# Shaping a minibinder for a bacterial nucleotidyltransferase domain

The target is a bacterial protein containing a nucleotidyltransferase domain. Its binding site is a largely helical patch of hydrophobic side chains bordered by charged ones. An 81-residue minibinder meets it with an N-terminal loop and its first two helices.

Target sequence: MANGWSRCCGSDWVVAELDLSQLCLDPRRLAMVQGILRRLLPRSEVWAYGSRITGLSHEASDLDLVARNPDDPNREQPGVAAARMAFMESGLPLRVDLRDWARLPDSFRREIQQGHVVLQIPGRRDDSGVFHVP

Starting binder: QLSPYYSSDEEQARALARLIIRARRRGDRRRMDMLMEVAEDFAREIGRNPAADEFVRAIASGRASDREIRRLARELVVEHQ

The two are predicted to dock like this:
Amino acid sequence: MANGWSRCCGSDWVVAELDLSQLCLDPRRLAMVQGILRRLLPRSEVWAYGSRITGLSHEASDLDLVARNPDDPNREQPGVAAARMAFMESGLPLRVDLRDWARLPDSFRREIQQGHVVLQIPGRRDDSGVFHVP
Amino acid sequence: QLSPYYSSDEEQARALARLIIRARRRGDRRRMDMLMEVAEDFAREIGRNPAADEFVRAIASGRASDREIRRLARELVVEHQ
Repeated sequence: MANGWSRCCGSDWVVAELDLSQLCLDPRRLAMVQGILRRLLPRSEVWAYGSRITGLSHEASDLDLVARNPDDPNREQPGVAAARMAFMESGLPLRVDLRDWARLPDSFRREIQQGHVVLQIPGRRDDSGVFHVP
Repeated sequence: QLSPYYSSDEEQARALARLIIRARRRGDRRRMDMLMEVAEDFAREIGRNPAADEFVRAIASGRASDREIRRLARELVVEHQ
């Protein structure tokens, strides 16, 4: 029992369509992050990268995210500003560093491409999501 | 209808002003740096205009009062509409 508390990676909390086993983030925080992304960036592909993917993270490490248009990586994603604000107001006990892929320099893009996890694929939430009748 | 998180530019502008004021009062330099980036992104998303430029400059100066920041945020919405 004693020293099993480094279980950030290899979690059973894999989303059905995505392999999140390399992402070191507890399931409750992950669900909050995914909820905000789905609501404010529903048409974006979102990648997680950085220390929470490489195994070098600690509990207070930032969560590094980038939003992408999968059809045109140079097109800026509307809603990034709103999502960054929502993360700041969410009560998450960690900072979320959300970037827009279209604004990243090529060297940074290449680094992220070599080590990331796909956290969100666009377009999947509209079919099941909102059909509220007032 | 039911709204998602920030359902209008007005709500987003008010949230941004609130977050900036809070971060300044706390002396949270790292959060202020992030909020400056957010302010630039927001200004771009609403269609860059003189009111947006004034808002960003006022925040960057560090001299704008809380009241002035809230006023400039409201003017972003009026200019946009």

All structures and binding effects described here come from computation, not from experiments. Each design is built from the current lead and compared with it, beginning with the starting binder. Substitutions are always in the binder.

## 1. Leu16Asn/Arg44Asn

With Leu16Asn/Arg44Asn, predicted affinity decreases. Position 16, in helix 1, still touches target Met85, but with a polar side chain. Position 44, in helix 2, loses its salt bridge to target Glu76, though it also escapes the like charge of target Arg103. Either substitution could be responsible.

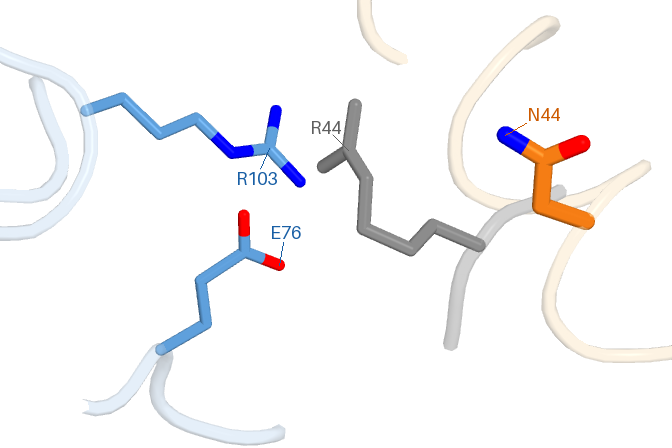
Arg44Asn, with the old side chain in gray, the new one in orange, and target Glu76 and Arg103 in blue. These views use one predicted model apiece and draw its polar contacts as dashes; only those that persist from model to model count as bonds in the text.

## 2. Leu19Glu

Leu19Glu ranks far worse. The helix 1 leucine rests against target Met85, Met88 and Glu89, while the variant has no reliable binding pose. A carboxylate is probably ill suited to lying between two methionines and another acid.

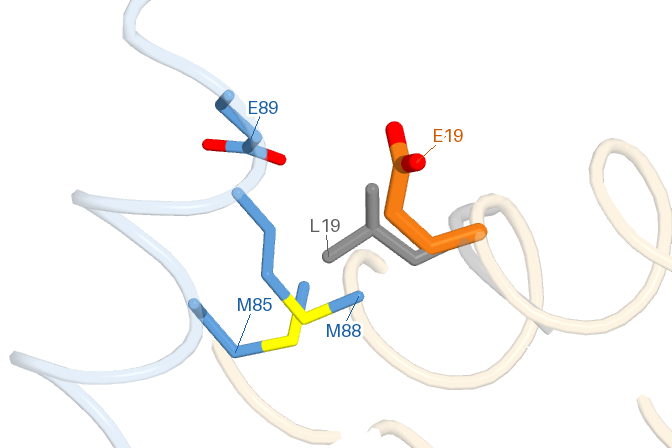
Leu19Glu beside target Met85, Met88 and Glu89.

## 3. Met34Asp

Met34Asp comes out ahead in the prediction and becomes the current lead. This helix 2 position trades packing against target Met88 for a salt bridge to target Arg95. That arginine gives up its bridge to binder Asp28 and no longer lies near binder Arg31. Better charge pairing plausibly explains the gain.

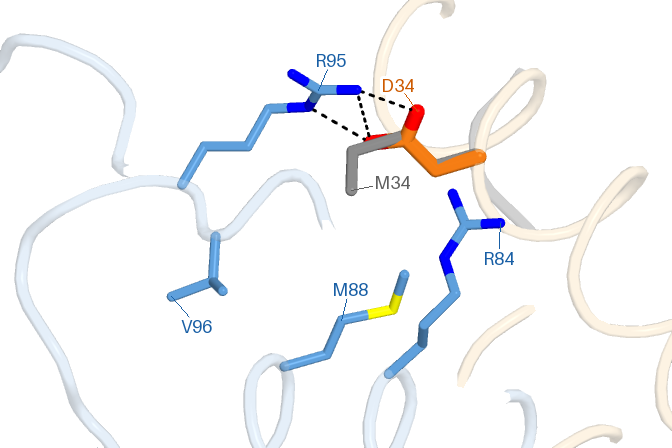
Met34Asp with target Arg84, Met88, Arg95 and Val96.

## 4. Tyr5Glu/Tyr6Phe/Leu19Asn/Arg44Glu

Tyr5Glu/Tyr6Phe/Leu19Asn/Arg44Glu is predicted to diminish binding sharply, and no dependable pose emerges. In the lead's loop, Tyr5 covers target Ile36, Arg39, Leu40 and Ala86, and Tyr6 hydrogen-bonds to target Glu89. The design removes the first ring, the second's hydroxyl, the hydrophobic Leu19 and the partner of target Glu76, so the causes cannot be separated.

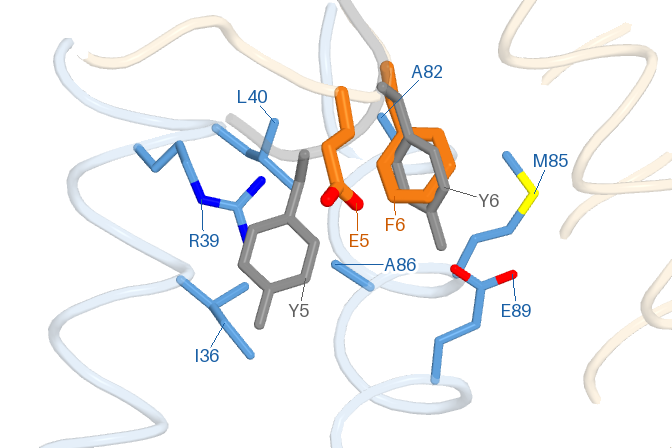
Tyr5Glu and Tyr6Phe near target Ile36, Arg39, Leu40, Ala86 and Glu89.

## 5. Asp9Ala/Leu76Ala

Predicted affinity increases with Asp9Ala/Leu76Ala, and both substitutions are kept. Neither position, in helices 1 and 4 respectively, makes steady target contact before or after. Binder Gln12 picks up packing against target Ala82, but the contacts offer no clear explanation.

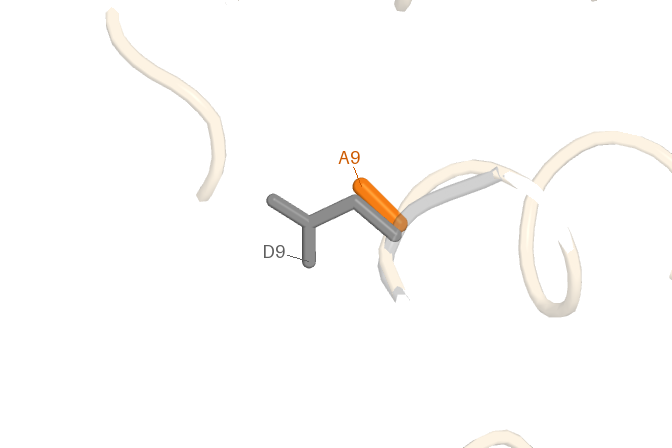
Asp9Ala, with no target residue near enough to show.

## 6. Ser3Pro

Ser3Pro ranks about the same, so the current lead stays. The loop serine only grazes target Arg39 and Leu40, whereas proline settles against target Gly35 and Ile36. Contact with target Ala86 passes from binder Tyr5 to Pro4, suggesting a rearrangement without net benefit.

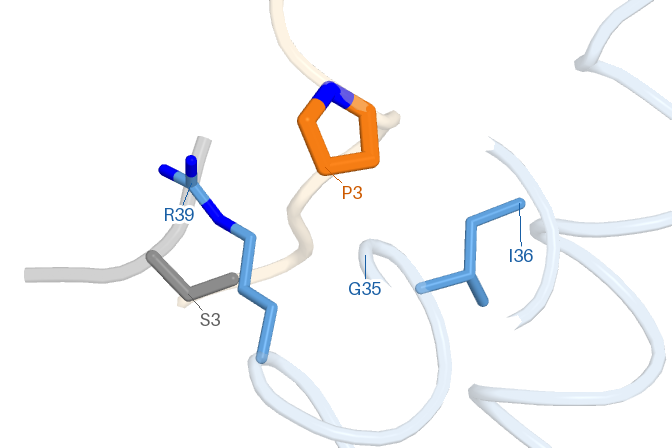
Ser3Pro near target Gly35, Ile36 and Arg39, with the old binder overlaid on the new pose.

## 7. Ser3Pro/Tyr5Phe/Asp41Thr/Ile59Val

The predicted effect of Ser3Pro/Tyr5Phe/Asp41Thr/Ile59Val is positive, making this the current lead. In the binder's loop, Pro3 lies against target Met32, Gly35 and Ile36. Phe5 keeps target Arg39 and Leu40 but releases Ala86, while binder Pro4 gains target Ile36, Ala86 and Ser90.

In helix 2, a loosely engaged Asp41 gives way to a threonine nestled against target Val80 and Ala81. Position 59, in helix 3, makes no steady contact. Broader nonpolar packing may help, but no single substitution can take the credit.

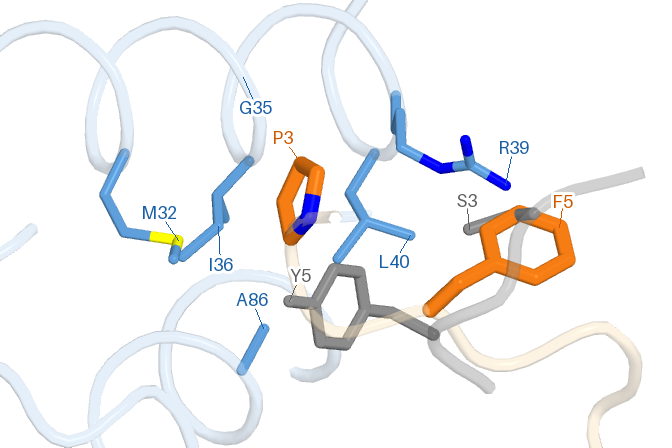
Ser3Pro and Tyr5Phe with target Met32, Gly35, Ile36, Arg39, Leu40 and Ala86.

## 8. Gln12Glu

Gln12Glu leaves predicted affinity essentially unchanged and is not kept. Both side chains reach from helix 1 to target Ala82 and Met85, so their shared shape may matter more than charge.

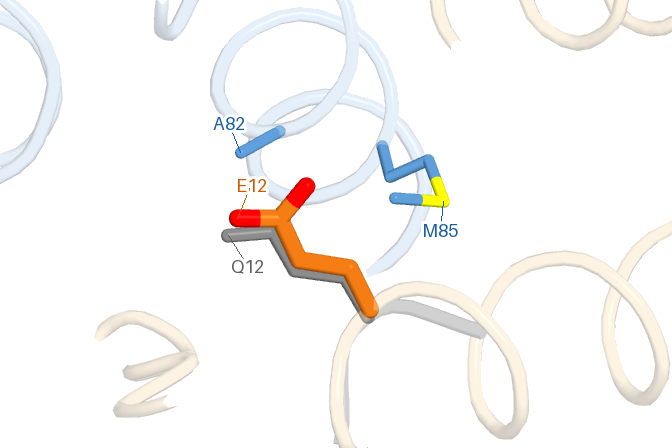
Gln12Glu beside target Ala82 and Met85.

## 9. Arg31Tyr/Arg44Asn

Arg31Tyr/Arg44Asn comes out far behind in the prediction. Position 31, in helix 2, keeps its contact with target Met88 and adds a hydrogen bond to that residue's backbone. However, the short, neutral Asn44 cannot keep the salt bridge to target Glu76. Binder Asp34 also loses a bridge it makes to target Arg84 in the lead, and the loop sheds some packing. These losses probably outweigh the new bond.

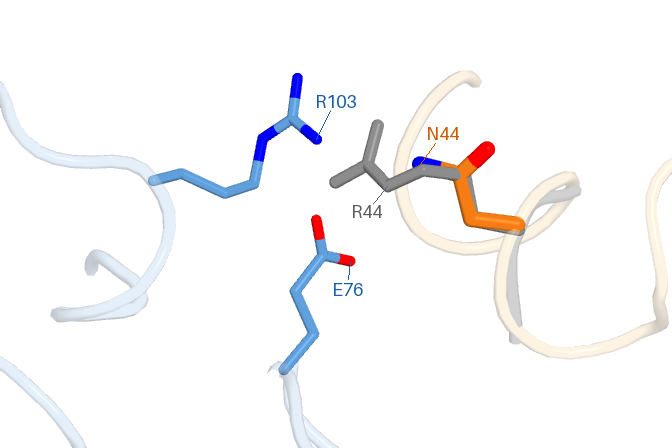
Arg44Asn beside target Glu76 and Arg103.

## 10. Arg31His/Arg44Val

Predicted affinity decreases steeply with Arg31His/Arg44Val. Position 31 lets go of target Met88, position 44 merely brushes target Glu76, and the loop prolines lose contacts. New links from binder Arg22 to target Glu89 and from binder Thr41 to target Arg103 apparently do not compensate.

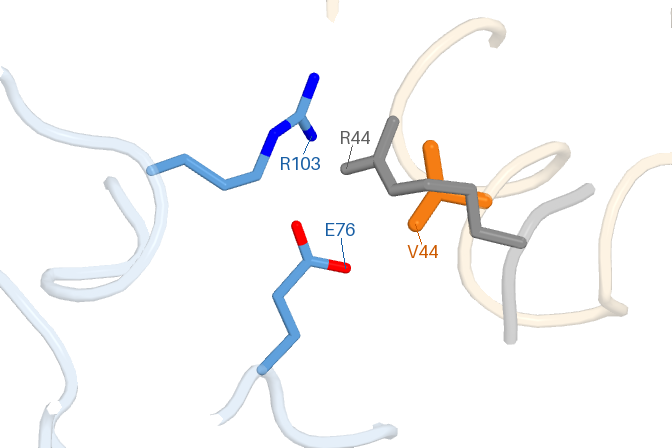
Arg44Val beside target Glu76 and Arg103.

## 11. Leu16Arg/Leu35Ile

Leu16Arg/Leu35Ile ranks far worse and cannot be placed reliably on the target. In the lead, Leu16 meets target Met85, and Leu35, in helix 2, meets target Met88. A long, charged arginine seems the bigger disturbance, although isoleucine's different branching could also spoil the fit.

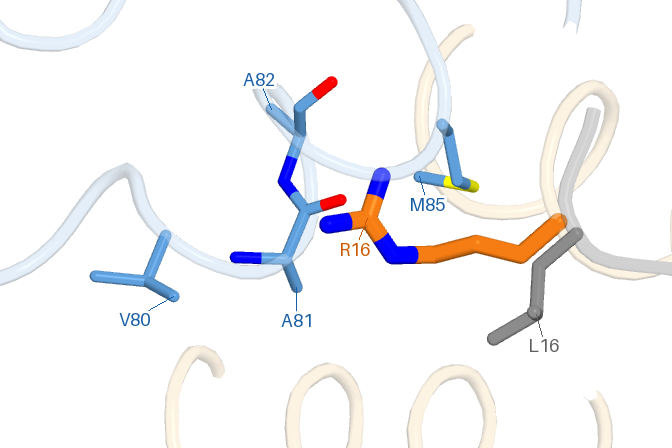
Leu16Arg overlaid on the earlier design's pose, near target Val80, Ala81, Ala82 and Met85.

## 12. Arg31Leu/Asp34Gln

The predicted effect of Arg31Leu/Asp34Gln is negative. Leucine preserves the contact with target Met88, but neutral glutamine gives up the salt bridges to target Arg84 and Arg95. The lost charge is the likelier cause, in keeping with design 3.

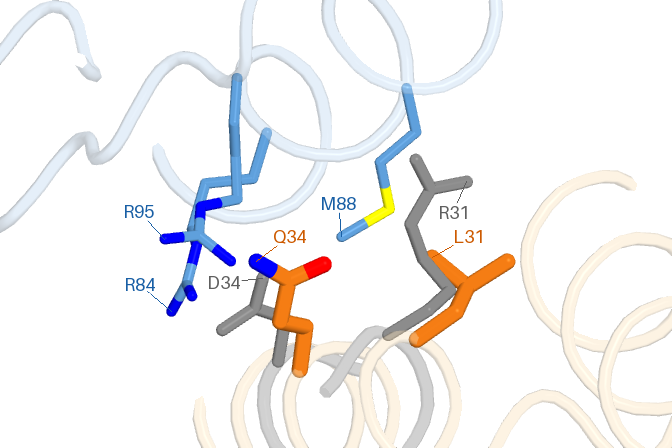
Arg31Leu and Asp34Gln with target Arg84, Met88 and Arg95.

## 13. Glu45Asn

Glu45Asn comes out about level in the prediction, and the lead is retained. The helix 2 glutamate lies against target Pro78 and hydrogen-bonds to the backbone of target Gly79, Val80 and Ala81. Asparagine hardly reaches that alanine, and some binder loop contacts go too. The contacts do not explain why this costs so little.

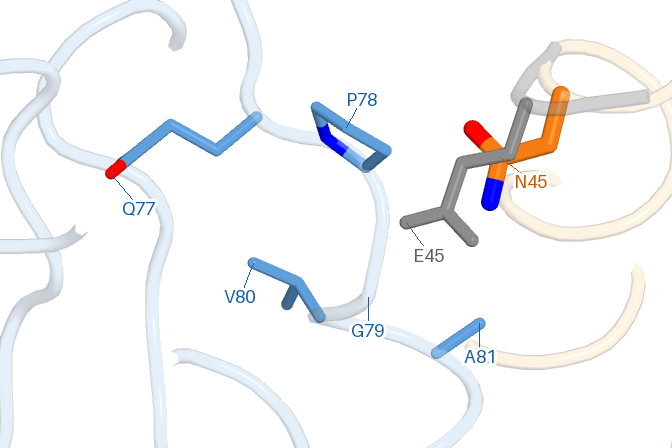
Glu45Asn alongside target Gln77 through Ala81.

## 14. Leu2Gly/Ala15Met

Leu2Gly/Ala15Met has a neutral predicted effect and is set aside. In helix 1, methionine turns a glancing contact with target Met85 and Glu89 into packing, and binder Arg22 gains a salt bridge to that glutamate. Meanwhile, position 2 loses its faint touch on target Met32 and the loop prolines lose contacts, so the changes may cancel.

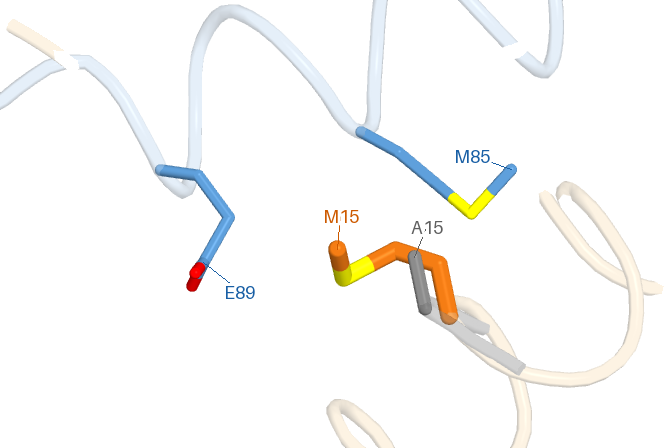
Ala15Met beside target Met85 and Glu89.

## 15. Pro4Thr

Pro4Thr ranks about even with the current lead, which stays. Proline contacts target Ile36, Ala86, Glu89 and Ser90, while threonine finds no steady partner. This part of the loop's packing appears dispensable.

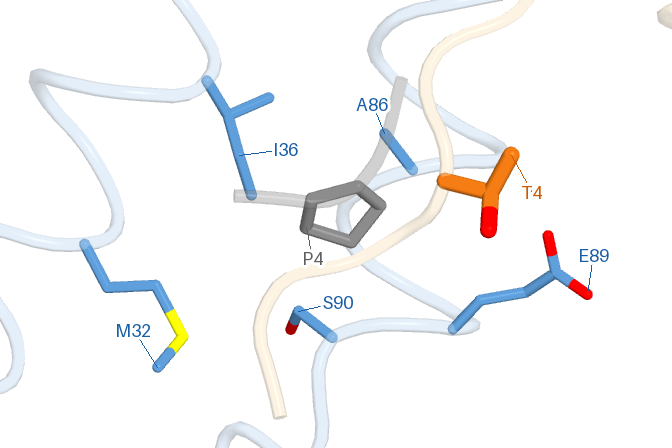
Pro4Thr near target Ile36, Ala86, Glu89 and Ser90.

## 16. Leu19His/Glu45Asn

Leu19His/Glu45Asn is predicted to diminish binding greatly. Histidine keeps target Met85 and Glu89, even hydrogen-bonding to the latter, but loses target Met88. Position 45 shifts its hydrogen bonding to the backbone of target Pro78, and the binder's loop loses some packing. Since Glu45Asn alone is neutral, replacing the hydrophobic Leu19 is the probable cause.

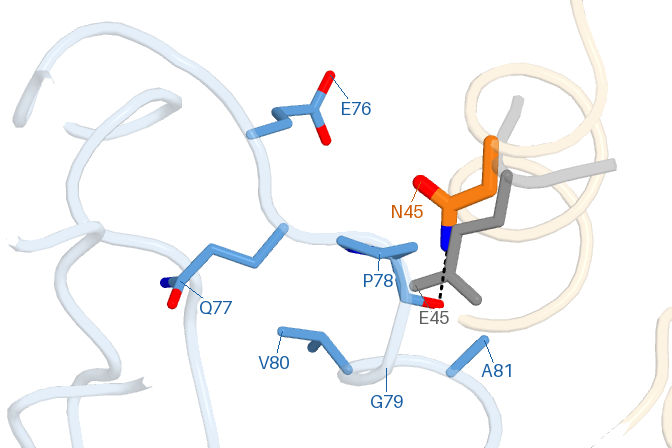
Glu45Asn alongside target Glu76 through Ala81.

## 17. Val38Trp

With Val38Trp, the predicted effect is strongly negative, and the pose becomes uncertain. The helix 2 valine fits against target Ala81, Arg84 and Met85, where there is probably no room for a bulky indole ring.

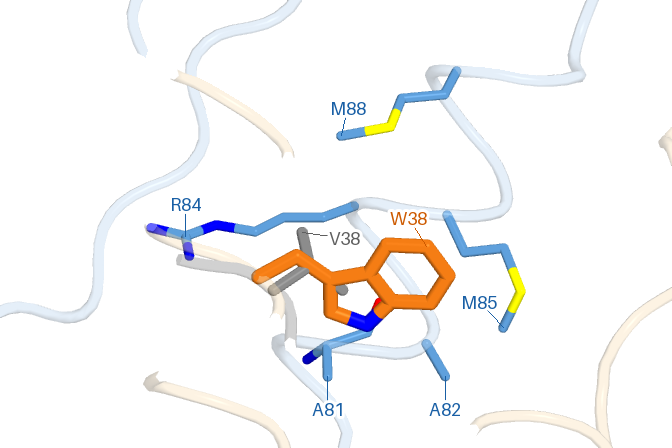
Val38Trp with target Ala81, Ala82, Arg84, Met85 and Met88.

## 18. Pro4Val/Arg30Gln

Predicted affinity holds steady with Pro4Val/Arg30Gln, which is not adopted. Valine only skims target Ala86 and Glu89, where proline sits snugly. In helix 2, glutamine lies against target Arg95 as arginine does. Both positions seem tolerant.

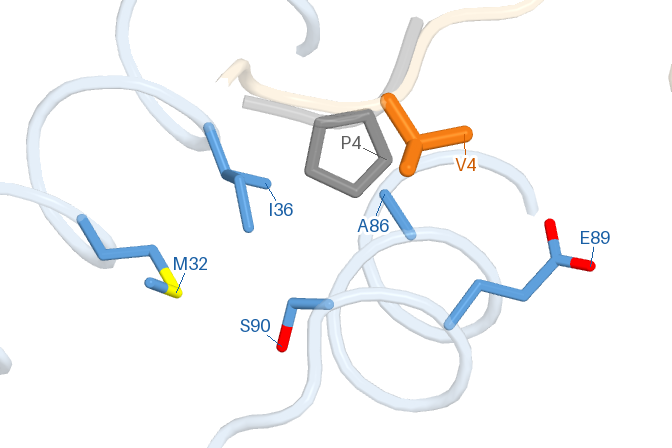
Pro4Val near target Ile36, Ala86, Glu89 and Ser90.

## What this target wants

The best overall is design 7, which ranks far better than the start and has a confidently predicted interface. Including what it inherits from designs 3 and 5, it carries Ser3Pro/Tyr5Phe/Asp9Ala/Met34Asp/Asp41Thr/Ile59Val/Leu76Ala.

Final binder: QLPPFYSSAEEQARALARLIIRARRRGDRRRMDDLMEVAETFAREIGRNPAADEFVRAVASGRASDREIRRLAREAVVEHQ

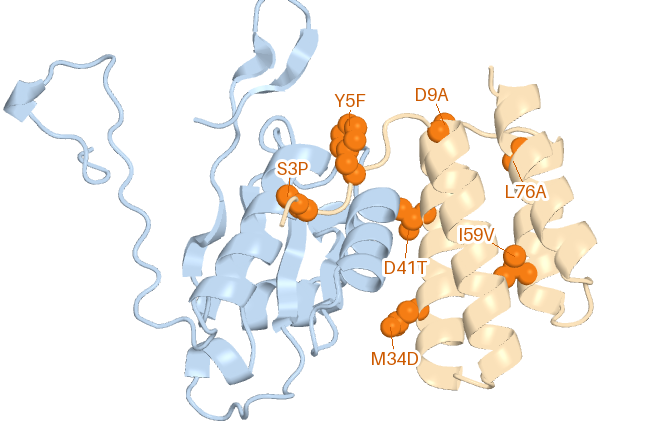
The final complex, with the target in pale blue, the binder in pale orange and side chains that differ from the start as orange spheres.

The predictions favor medium-sized hydrophobic side chains over target Met85 and Met88, supplied by binder Leu16, Leu19, Leu35 and Val38. The evidence is clearest for avoiding charged or polar residues at 19 and great bulk at 38.

Around that core, they favor matched charges, especially aspartate at 34 facing target Arg84 and Arg95. Binder Arg44, opposite target Glu76, looks worth keeping: every design replacing it ranks worse, though none changes it alone. The modelled bridges from binder Arg18 to target Glu89 and from binder Glu37 to target Arg84 and Arg99 remain untested.

The favored design also has aromatic rings at 5 and 6, proline at 3, and threonine at 41 against target Val80 and Ala81, although none shows a benefit in isolation. Binder positions 4, 12, 30 and 45 tolerate some change. Overall, the predictions favor preserving the hydrophobic core and its flanking salt bridges over trading them for new hydrogen bonds.